Q: The target is a NifU N-terminal domain-containing protein from Actinomycetota, possibly just one domain of it, and the binder is a 94-residue minibinder.

Target sequence: MDKLSIRIEETPNPNAHRYVLNRQVQEEAKGRFFAADDQPDEPLVLALVQVDGVTNVLLLPNSVTVNKDNERDWKAVDDATLAVIEDHFT

Starting design: SEESEISESIRADLLNAIFLLGRRIKQVAPGLLDEESERIFENFEEGEKVAFSKIPKTIRKTLREFKEKDPGAAIEVANFRRMLEAIVKKVKEQ

Co-folded model of the target and the binder:
């Protein structure tokens, strides 16, 4: 198994980044979309929606899209999101 | 394959836009969506059974109705429309 690889890609929405992984984050092919007040019970999803400044997350089998508040900077959100994802697969 | 990755990135960006818009409409204009639109915004797999070319038309209709119902959302609607058009352009380039 190669080491964990996470690629951050910009989207047409400047407040959304797509994190493409060489790991499966969900089995289901359909998109699953969460906000913090949905109270998701999956550990990865819960940790992602609790990142400061994150408003919503979209999961696909090999990617996570993170939506942020307009006023938050991507550096802080990206750093925290990467830490959550890396911790999940350690 | 690379063609798979391009399709998956476009699908991800479209889904994210669809779900964001749906959540926003439920928050500020509940009851706006007709049945066809509601299925698209609540369950992408049902939306995938609809021809891909019809999804952007449904979103444009929803955005027009949202702006008519809540004129204070005009800037937000314009931003969603711009995101949709950028995604549609990428689809045509594939």
């Amino acid at each position: 198994m190669d080491k964990l690889s996470i690629r951050i890609e910009e989207t047409p929405n400047p407040n959304a980044h797509r994190y493409v992984l060489n790991r499966q984050v969900q089995e289901e092919a359909k998109g699953r979309f969460f906000a913090a007040d949905d109270q998701p019970d999956e550990p990865l999803v819960l940790a992602l929606v609790q990142v400061d400044g994150v408003t919503n997350v979209l999961l696909l089998p090999n990617s996570v899209t993170v939506n942020k508040d307009n006023e938050r900077d991507w550096k802080a959100v990206d750093d925290a999101t990467l830490a959550v994802i890396e911790d999940h697969f350690t | 394959s690379e063609e798979s990755e391009i399709s998956e990135s476009i699908r991800a960006d479209l889904l994210n836009a669809i779900f964001l818009l749906g959540r926003r409409i439920k928050q500020v204009a509940p009851g706006l969506l007709d049945e066809e639109s509601e299925r698209i915004f609540e369950n992408f797999e049902e939306g995938e059974k609809v021809a891909f070319s019809k999804i952007p038309k449904t979103i444009r209709k929803t955005l027009r109705e949202f702006k008519e119902k809540d004129p204070g959302a005009a800037i937000e609607v314009a931003n969603f429309r711009r995101m949709l058009e950028a995604i549609v352009k990428k689809v045509k380039e594939q």

How does the binder sit?

A: Every structure and binding outcome here is computed, not measured. Binder helix 1 lies across the target's strands. Its Leu15 rests on Leu60, Phe19 on Phe33 and Leu58, and Leu20 on Phe33, Asn56 and Asn67. In the same helix, Arg11 hydrogen-bonds to the target's Ala29 backbone and Asn16 to Asn67, while Asp13 and Arg23 form salt bridges with the target's Arg18 and Asp38. Helix 2 meets target Lys30, and helix 4 meets the loop holding target Pro12 and Asn13.

Q: Mutations are named by binder position. What does Met83Thr do, in helix 4, where methionine lies against target Asn13?

A: It is superior by the score and becomes the working design. Threonine only grazes target Pro12 and Asn13. Binder Glu5 gains a salt bridge to target Arg7 and Leu15 reaches target Leu58, while Asp13 and Ile87 leave target Pro12. The smaller side chain may let the binder settle differently.

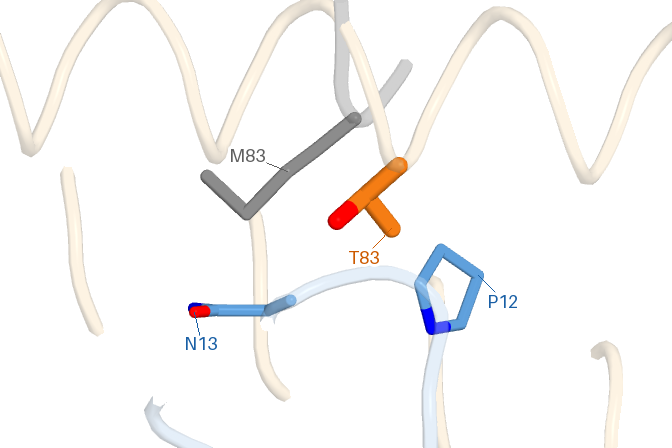
Met83Thr beside target Pro12 and Asn13, with the old side chain gray, the new one orange and target residues blue. The close-ups each come from a single predicted structure, whose polar contacts are dashed; a bond that most other predictions lack is treated as absent in the text.

Q: What about Lys54Leu, in helix 3, where lysine has no lasting contact with the target?

A: The modelled interaction gets stronger, so this mutation is carried forward too. Leucine makes no lasting contact either, leaving the gain unexplained by the interface.

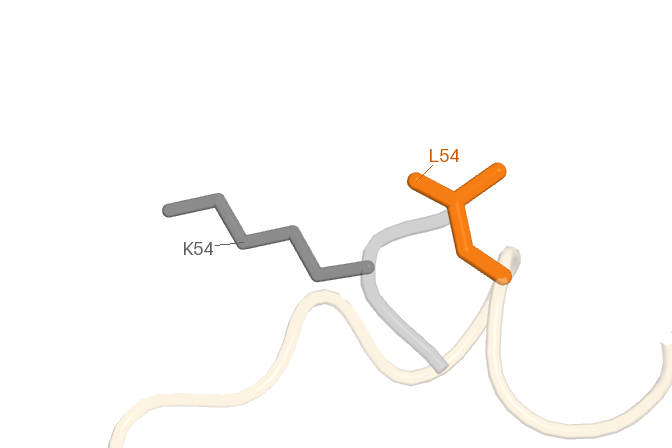
Lys54Leu, with no target residue near enough to draw.

Q: And Glu3Asp, at a helix 1 position off the interface?

A: The score is about level, and the working design stays as it is. Aspartate keeps the charge and also stays clear of the target.

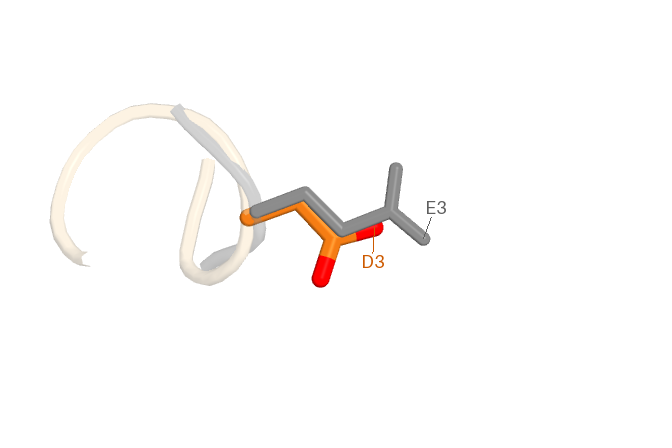
Glu3Asp, with no target residue in range.

Q: Ala86 in helix 4 sits against target Pro12. How does Ala86Gly fare?

A: It is inferior by the score and is dropped. Glycine hardly reaches that proline, and binder Lys90 comes near the like-charged target Arg18. Losing the methyl group probably costs both packing and helix stability.

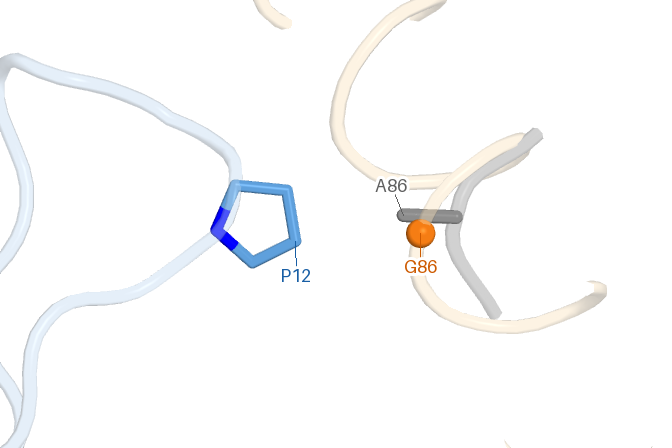
Ala86Gly next to target Pro12.

Q: Phe19 in helix 1 covers target Phe33 and Leu58. What happens with Phe19Gly?

A: The predicted interaction weakens, so phenylalanine stays. Glycine just brushes target Phe33, while binder Phe44 now contacts target Gly31, Phe33 and Leu58. That substitute apparently cannot make up for stripping a hydrophobic side chain from the helix.

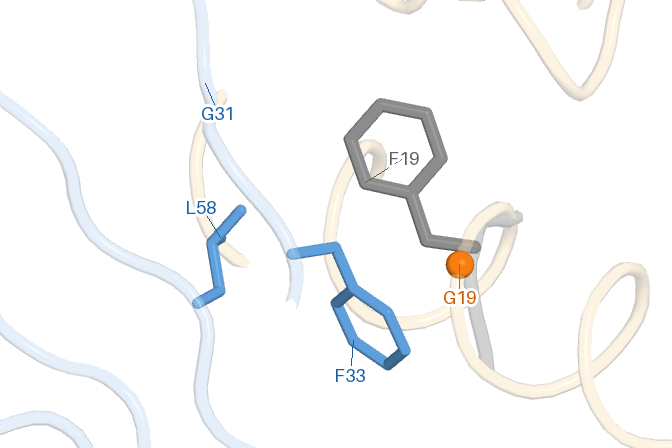
Phe19Gly with target Gly31, Phe33 and Leu58.

Q: And Phe19Leu, replacing the same ring?

A: This scores about the same, and the working design keeps phenylalanine. Leucine holds on to target Phe33, though not Leu58. Together, the two trials suggest that the position needs hydrophobic bulk, which need not be aromatic.

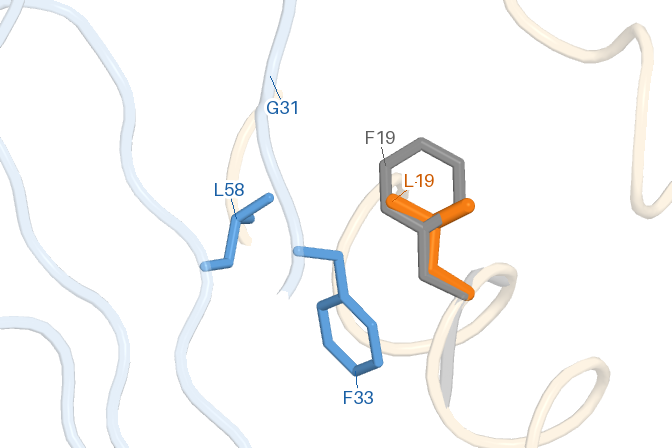
Phe19Leu with target Gly31, Phe33 and Leu58.

Q: Its neighbour Leu20 touches target Phe33, Asn56 and Asn67. What does Leu20Tyr do?

A: The modelled interaction is essentially unchanged, and leucine remains. Tyrosine meets the same target residues, so this partly polar patch seems to have room for a ring without rewarding it.

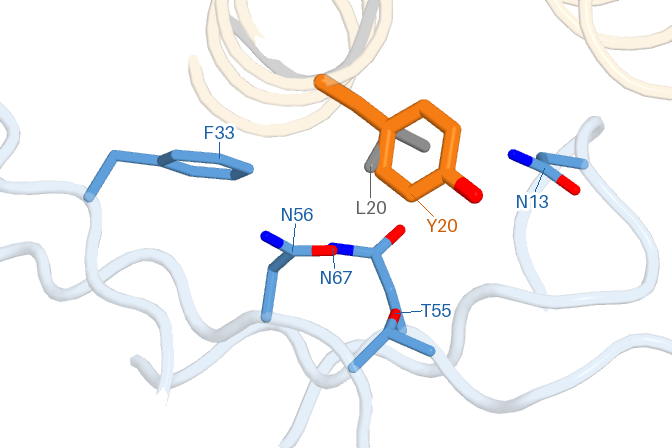
Leu20Tyr among target Asn13, Phe33, Thr55, Asn56 and Asn67.

Q: Arg11, also in helix 1, hydrogen-bonds to the backbone of target Ala29. What comes of Arg11Glu?

A: By the score it is inferior, and it is set aside. Glutamate finds no stable partner. Arginine can donate a hydrogen bond to a backbone carbonyl, whereas the shorter, negative glutamate cannot, which likely explains the loss.

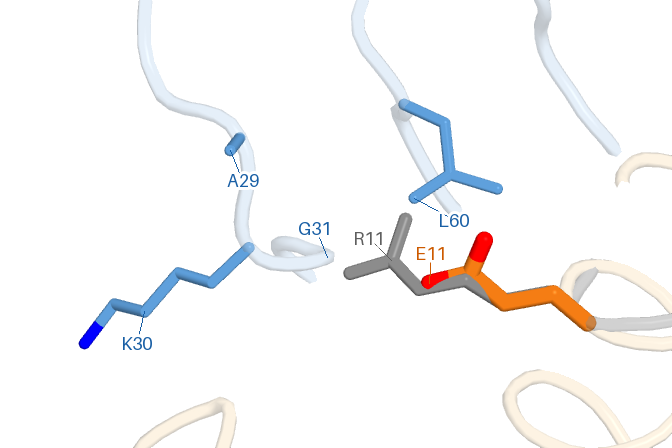
Arg11Glu near target Ala29, Lys30, Gly31 and Leu60.

Q: Back at the alanine facing target Pro12, what about Ala86Leu?

A: The modelled interaction gets weaker, and alanine is retained. Leucine still lies on target Pro12, but binder Arg82 loses that contact as Asp13 regains it. With glycine also inferior, the spot appears to suit a small side chain, with extra bulk shifting the neighbours.

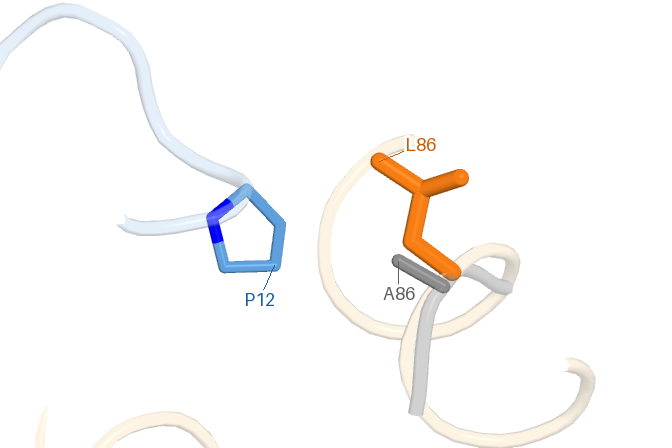
Ala86Leu next to target Pro12.

Q: In the working design, Asn79 in helix 4 hydrogen-bonds to target Asn13 and touches both it and Pro14. How does Asn79Pro do?

A: It is far inferior by the score and is discarded. The new proline has no persistent target contact, and binder Arg82 and Ala86 come off target Pro12 as Asp13 and Ile87 move onto it. Proline lacks the backbone NH that a helix relies on, so it probably distorts helix 4.

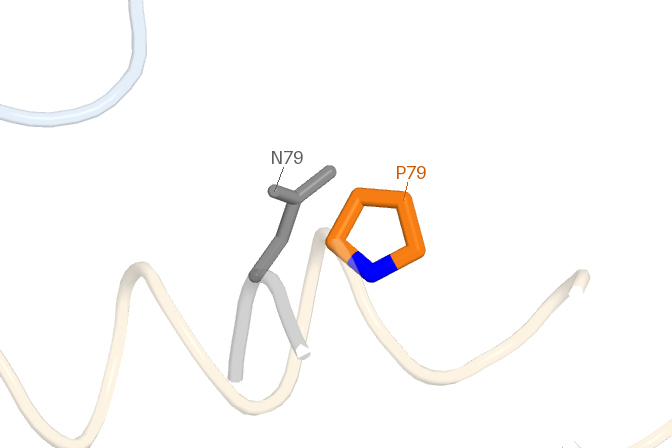
Asn79Pro, with the old binder overlaid on the new pose and no target residue close enough to draw.

Q: One helical turn along, Arg82 leans on target Pro12. What does Arg82Pro bring?

A: A much weaker modelled interaction, so arginine stays. Position 82 loses touch with the target, binder Asn79 lets go of target Asn13, and Leu20 leaves target Asn67. Changes this widespread again suggest a disturbed helix.

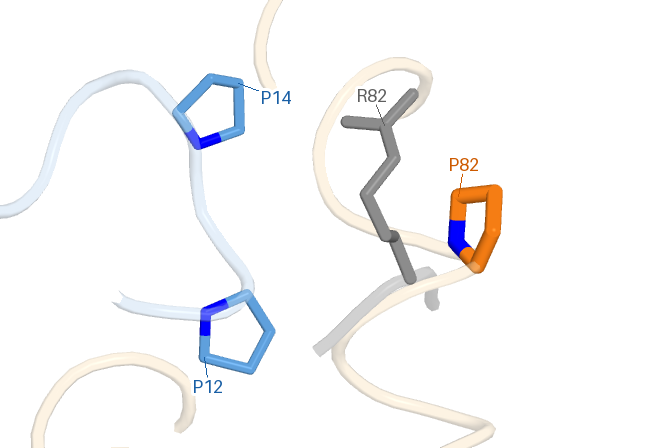
Arg82Pro with target Pro12 and Pro14.

Q: Glu46 in helix 2 forms a salt bridge with target Lys30. What about Glu46Gln?

A: That design is inferior by the score and is not kept. Glutamine makes no lasting target contact. Since it is nearly the size of glutamate but neutral, the negative charge is probably what matters.

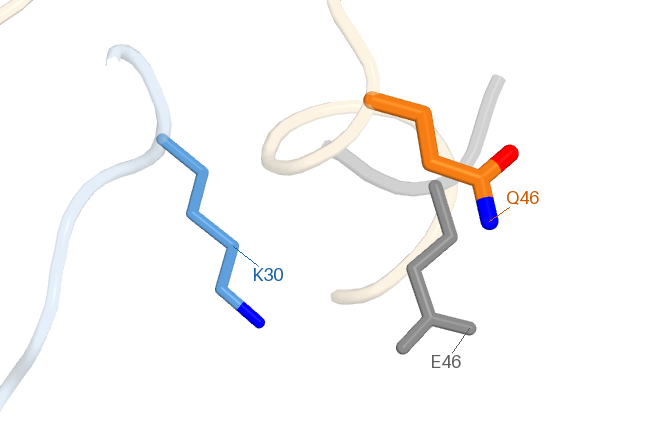
Glu46Gln beside target Lys30.

Q: Next door, Glu45 now only skims target Lys30 and Gly31. What happens with Glu45Ile?

A: The predicted interaction gets stronger, and the mutation joins the working design. Isoleucine packs against target Lys30, and its backbone hydrogen-bonds to that of Gly31. Binder Glu46, Phe19 and Leu15 add packing on target Lys30, Gly31 and Leu60 respectively, though Asn79 gives up its contacts. A nonpolar side chain plausibly suits the hydrocarbon stem of the lysine and brings the backbones together.

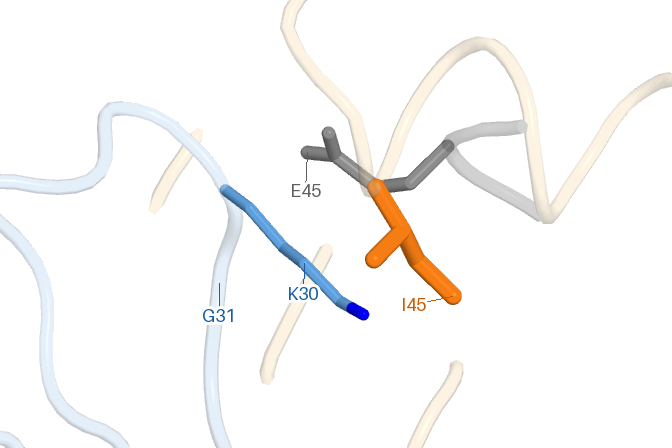
Glu45Ile beside target Lys30 and Gly31.

Q: And Glu8Asp, in helix 1, where glutamate has no regular target partner?

A: The score hardly moves, so the working design is unchanged. Aspartate has no partner either, and shortening this acid seems to matter little.

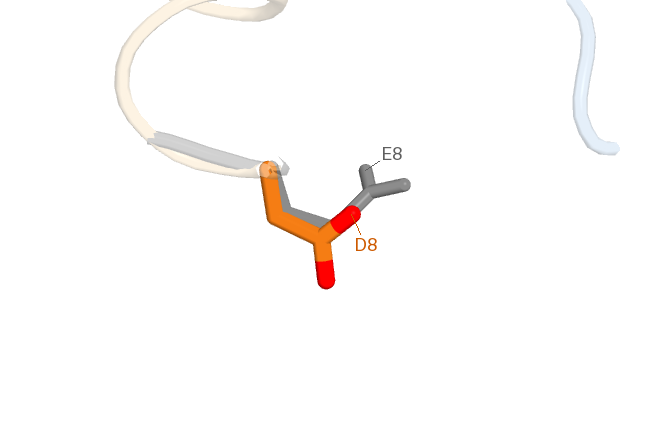
Glu8Asp, with no target residue nearby to draw.

Q: Lys49 sits in a binder loop, without a steady hold on the target. How does Lys49Ile fare?

A: The modelled interaction becomes far weaker, and lysine is kept. Isoleucine does not engage the target either, yet binder Ile45 loses its backbone bond to target Gly31, Leu15 leaves target Leu60 and Thr83 leaves target Pro12. Binder Asn79 returns to target Asn13. The effect looks indirect, perhaps through a reshaped loop that shifts the pose.

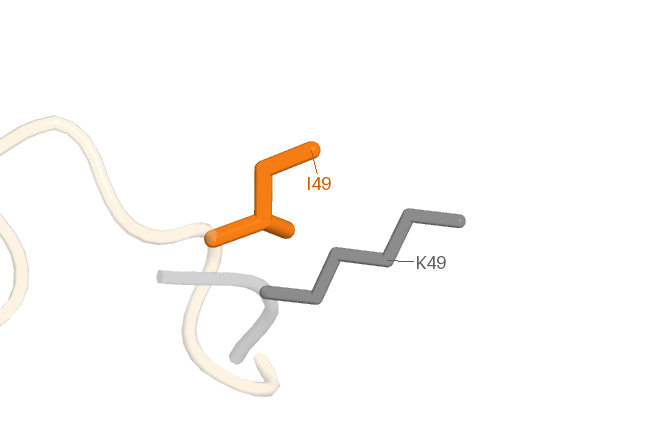
Lys49Ile, with the old binder overlaid on the new pose and no target residue in range.

Q: Ile45 rests on target Lys30 and bonds to the Gly31 backbone. What does Ile45Thr do?

A: It is inferior by a wide margin in the score, so isoleucine stays. Threonine holds neither contact, binder Glu46 stops packing on target Lys30, and Leu15 slips off target Leu60. Threonine is branched like isoleucine but smaller and polar. As glutamate also trails isoleucine, nonpolar bulk seems to be what counts here.

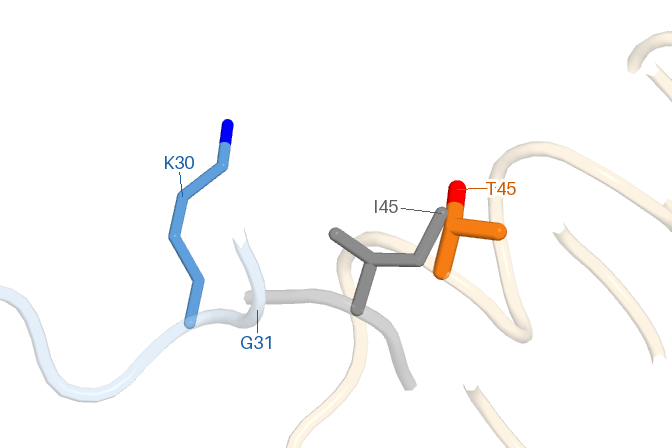
Ile45Thr beside target Lys30 and Gly31.

Q: What about Asn43Lys, at a helix 2 position with no lasting target contact?

A: The predicted interaction is about as strong as before, and the mutation is not adopted. Lysine also stays off the target, so its charge apparently goes unused.

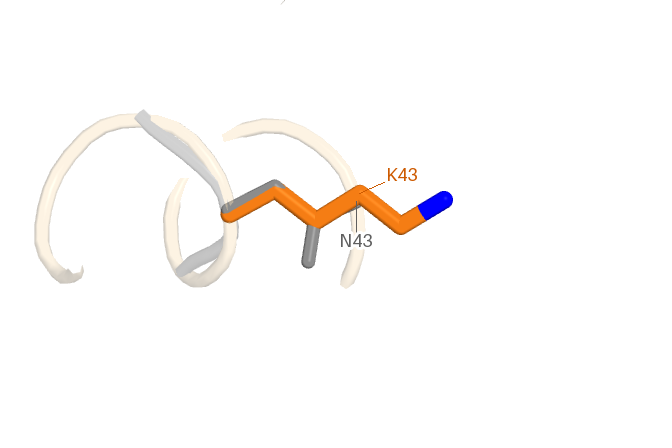
Asn43Lys, with no target residue close enough to show.

Q: Which design is best overall?

A: The one carrying Met83Thr + Lys54Leu + Glu45Ile. It is far superior to the start by the score, and its interface is predicted with confidence.

Final design: SEESEISESIRADLLNAIFLLGRRIKQVAPGLLDEESERIFENFIEGEKVAFSLIPKTIRKTLREFKEKDPGAAIEVANFRRTLEAIVKKVKEQ

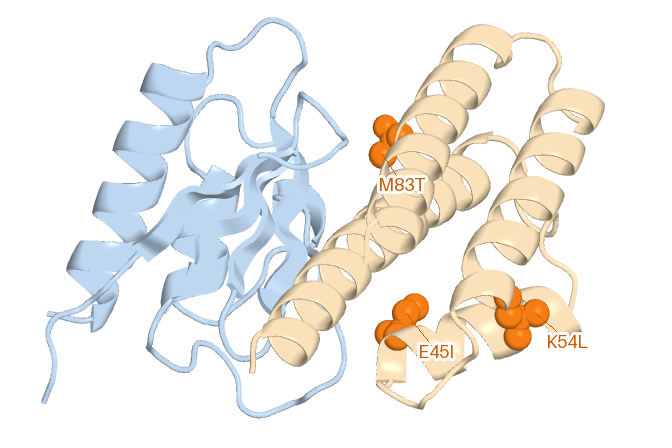
The final complex, with the target pale blue, the binder pale orange and side chains that differ from the start as orange spheres.

Q: So what does this target want from a binder?

A: The predictions favor a hydrophobic face on helix 1, with Leu15, Phe19 and Leu20 covering target Phe33, Leu58 and Leu60. Leucine serves about as well at 19, as does tyrosine at 20. Around that face, Arg11 supplies a hydrogen bond to the target's Ala29 backbone. Binder Asp13, Asn16 and Arg23 keep their polar links to target Arg18, Asn67 and Asp38, though no trial varies them.

At target Lys30 and Gly31, the predictions favor nonpolar isoleucine at binder position 45 beside a negative charge at 46. At target Pro12 and Asn13, they favor an intact helix 4 with compact Thr83 and Ala86. Away from the interface, they prefer leucine at 54 and lysine at 49, for less clear reasons.

They disfavor proline at 79 or 82, glycine at 19 or 86, leucine at 86, glutamate at 11, threonine at 45, glutamine at 46 and isoleucine at 49.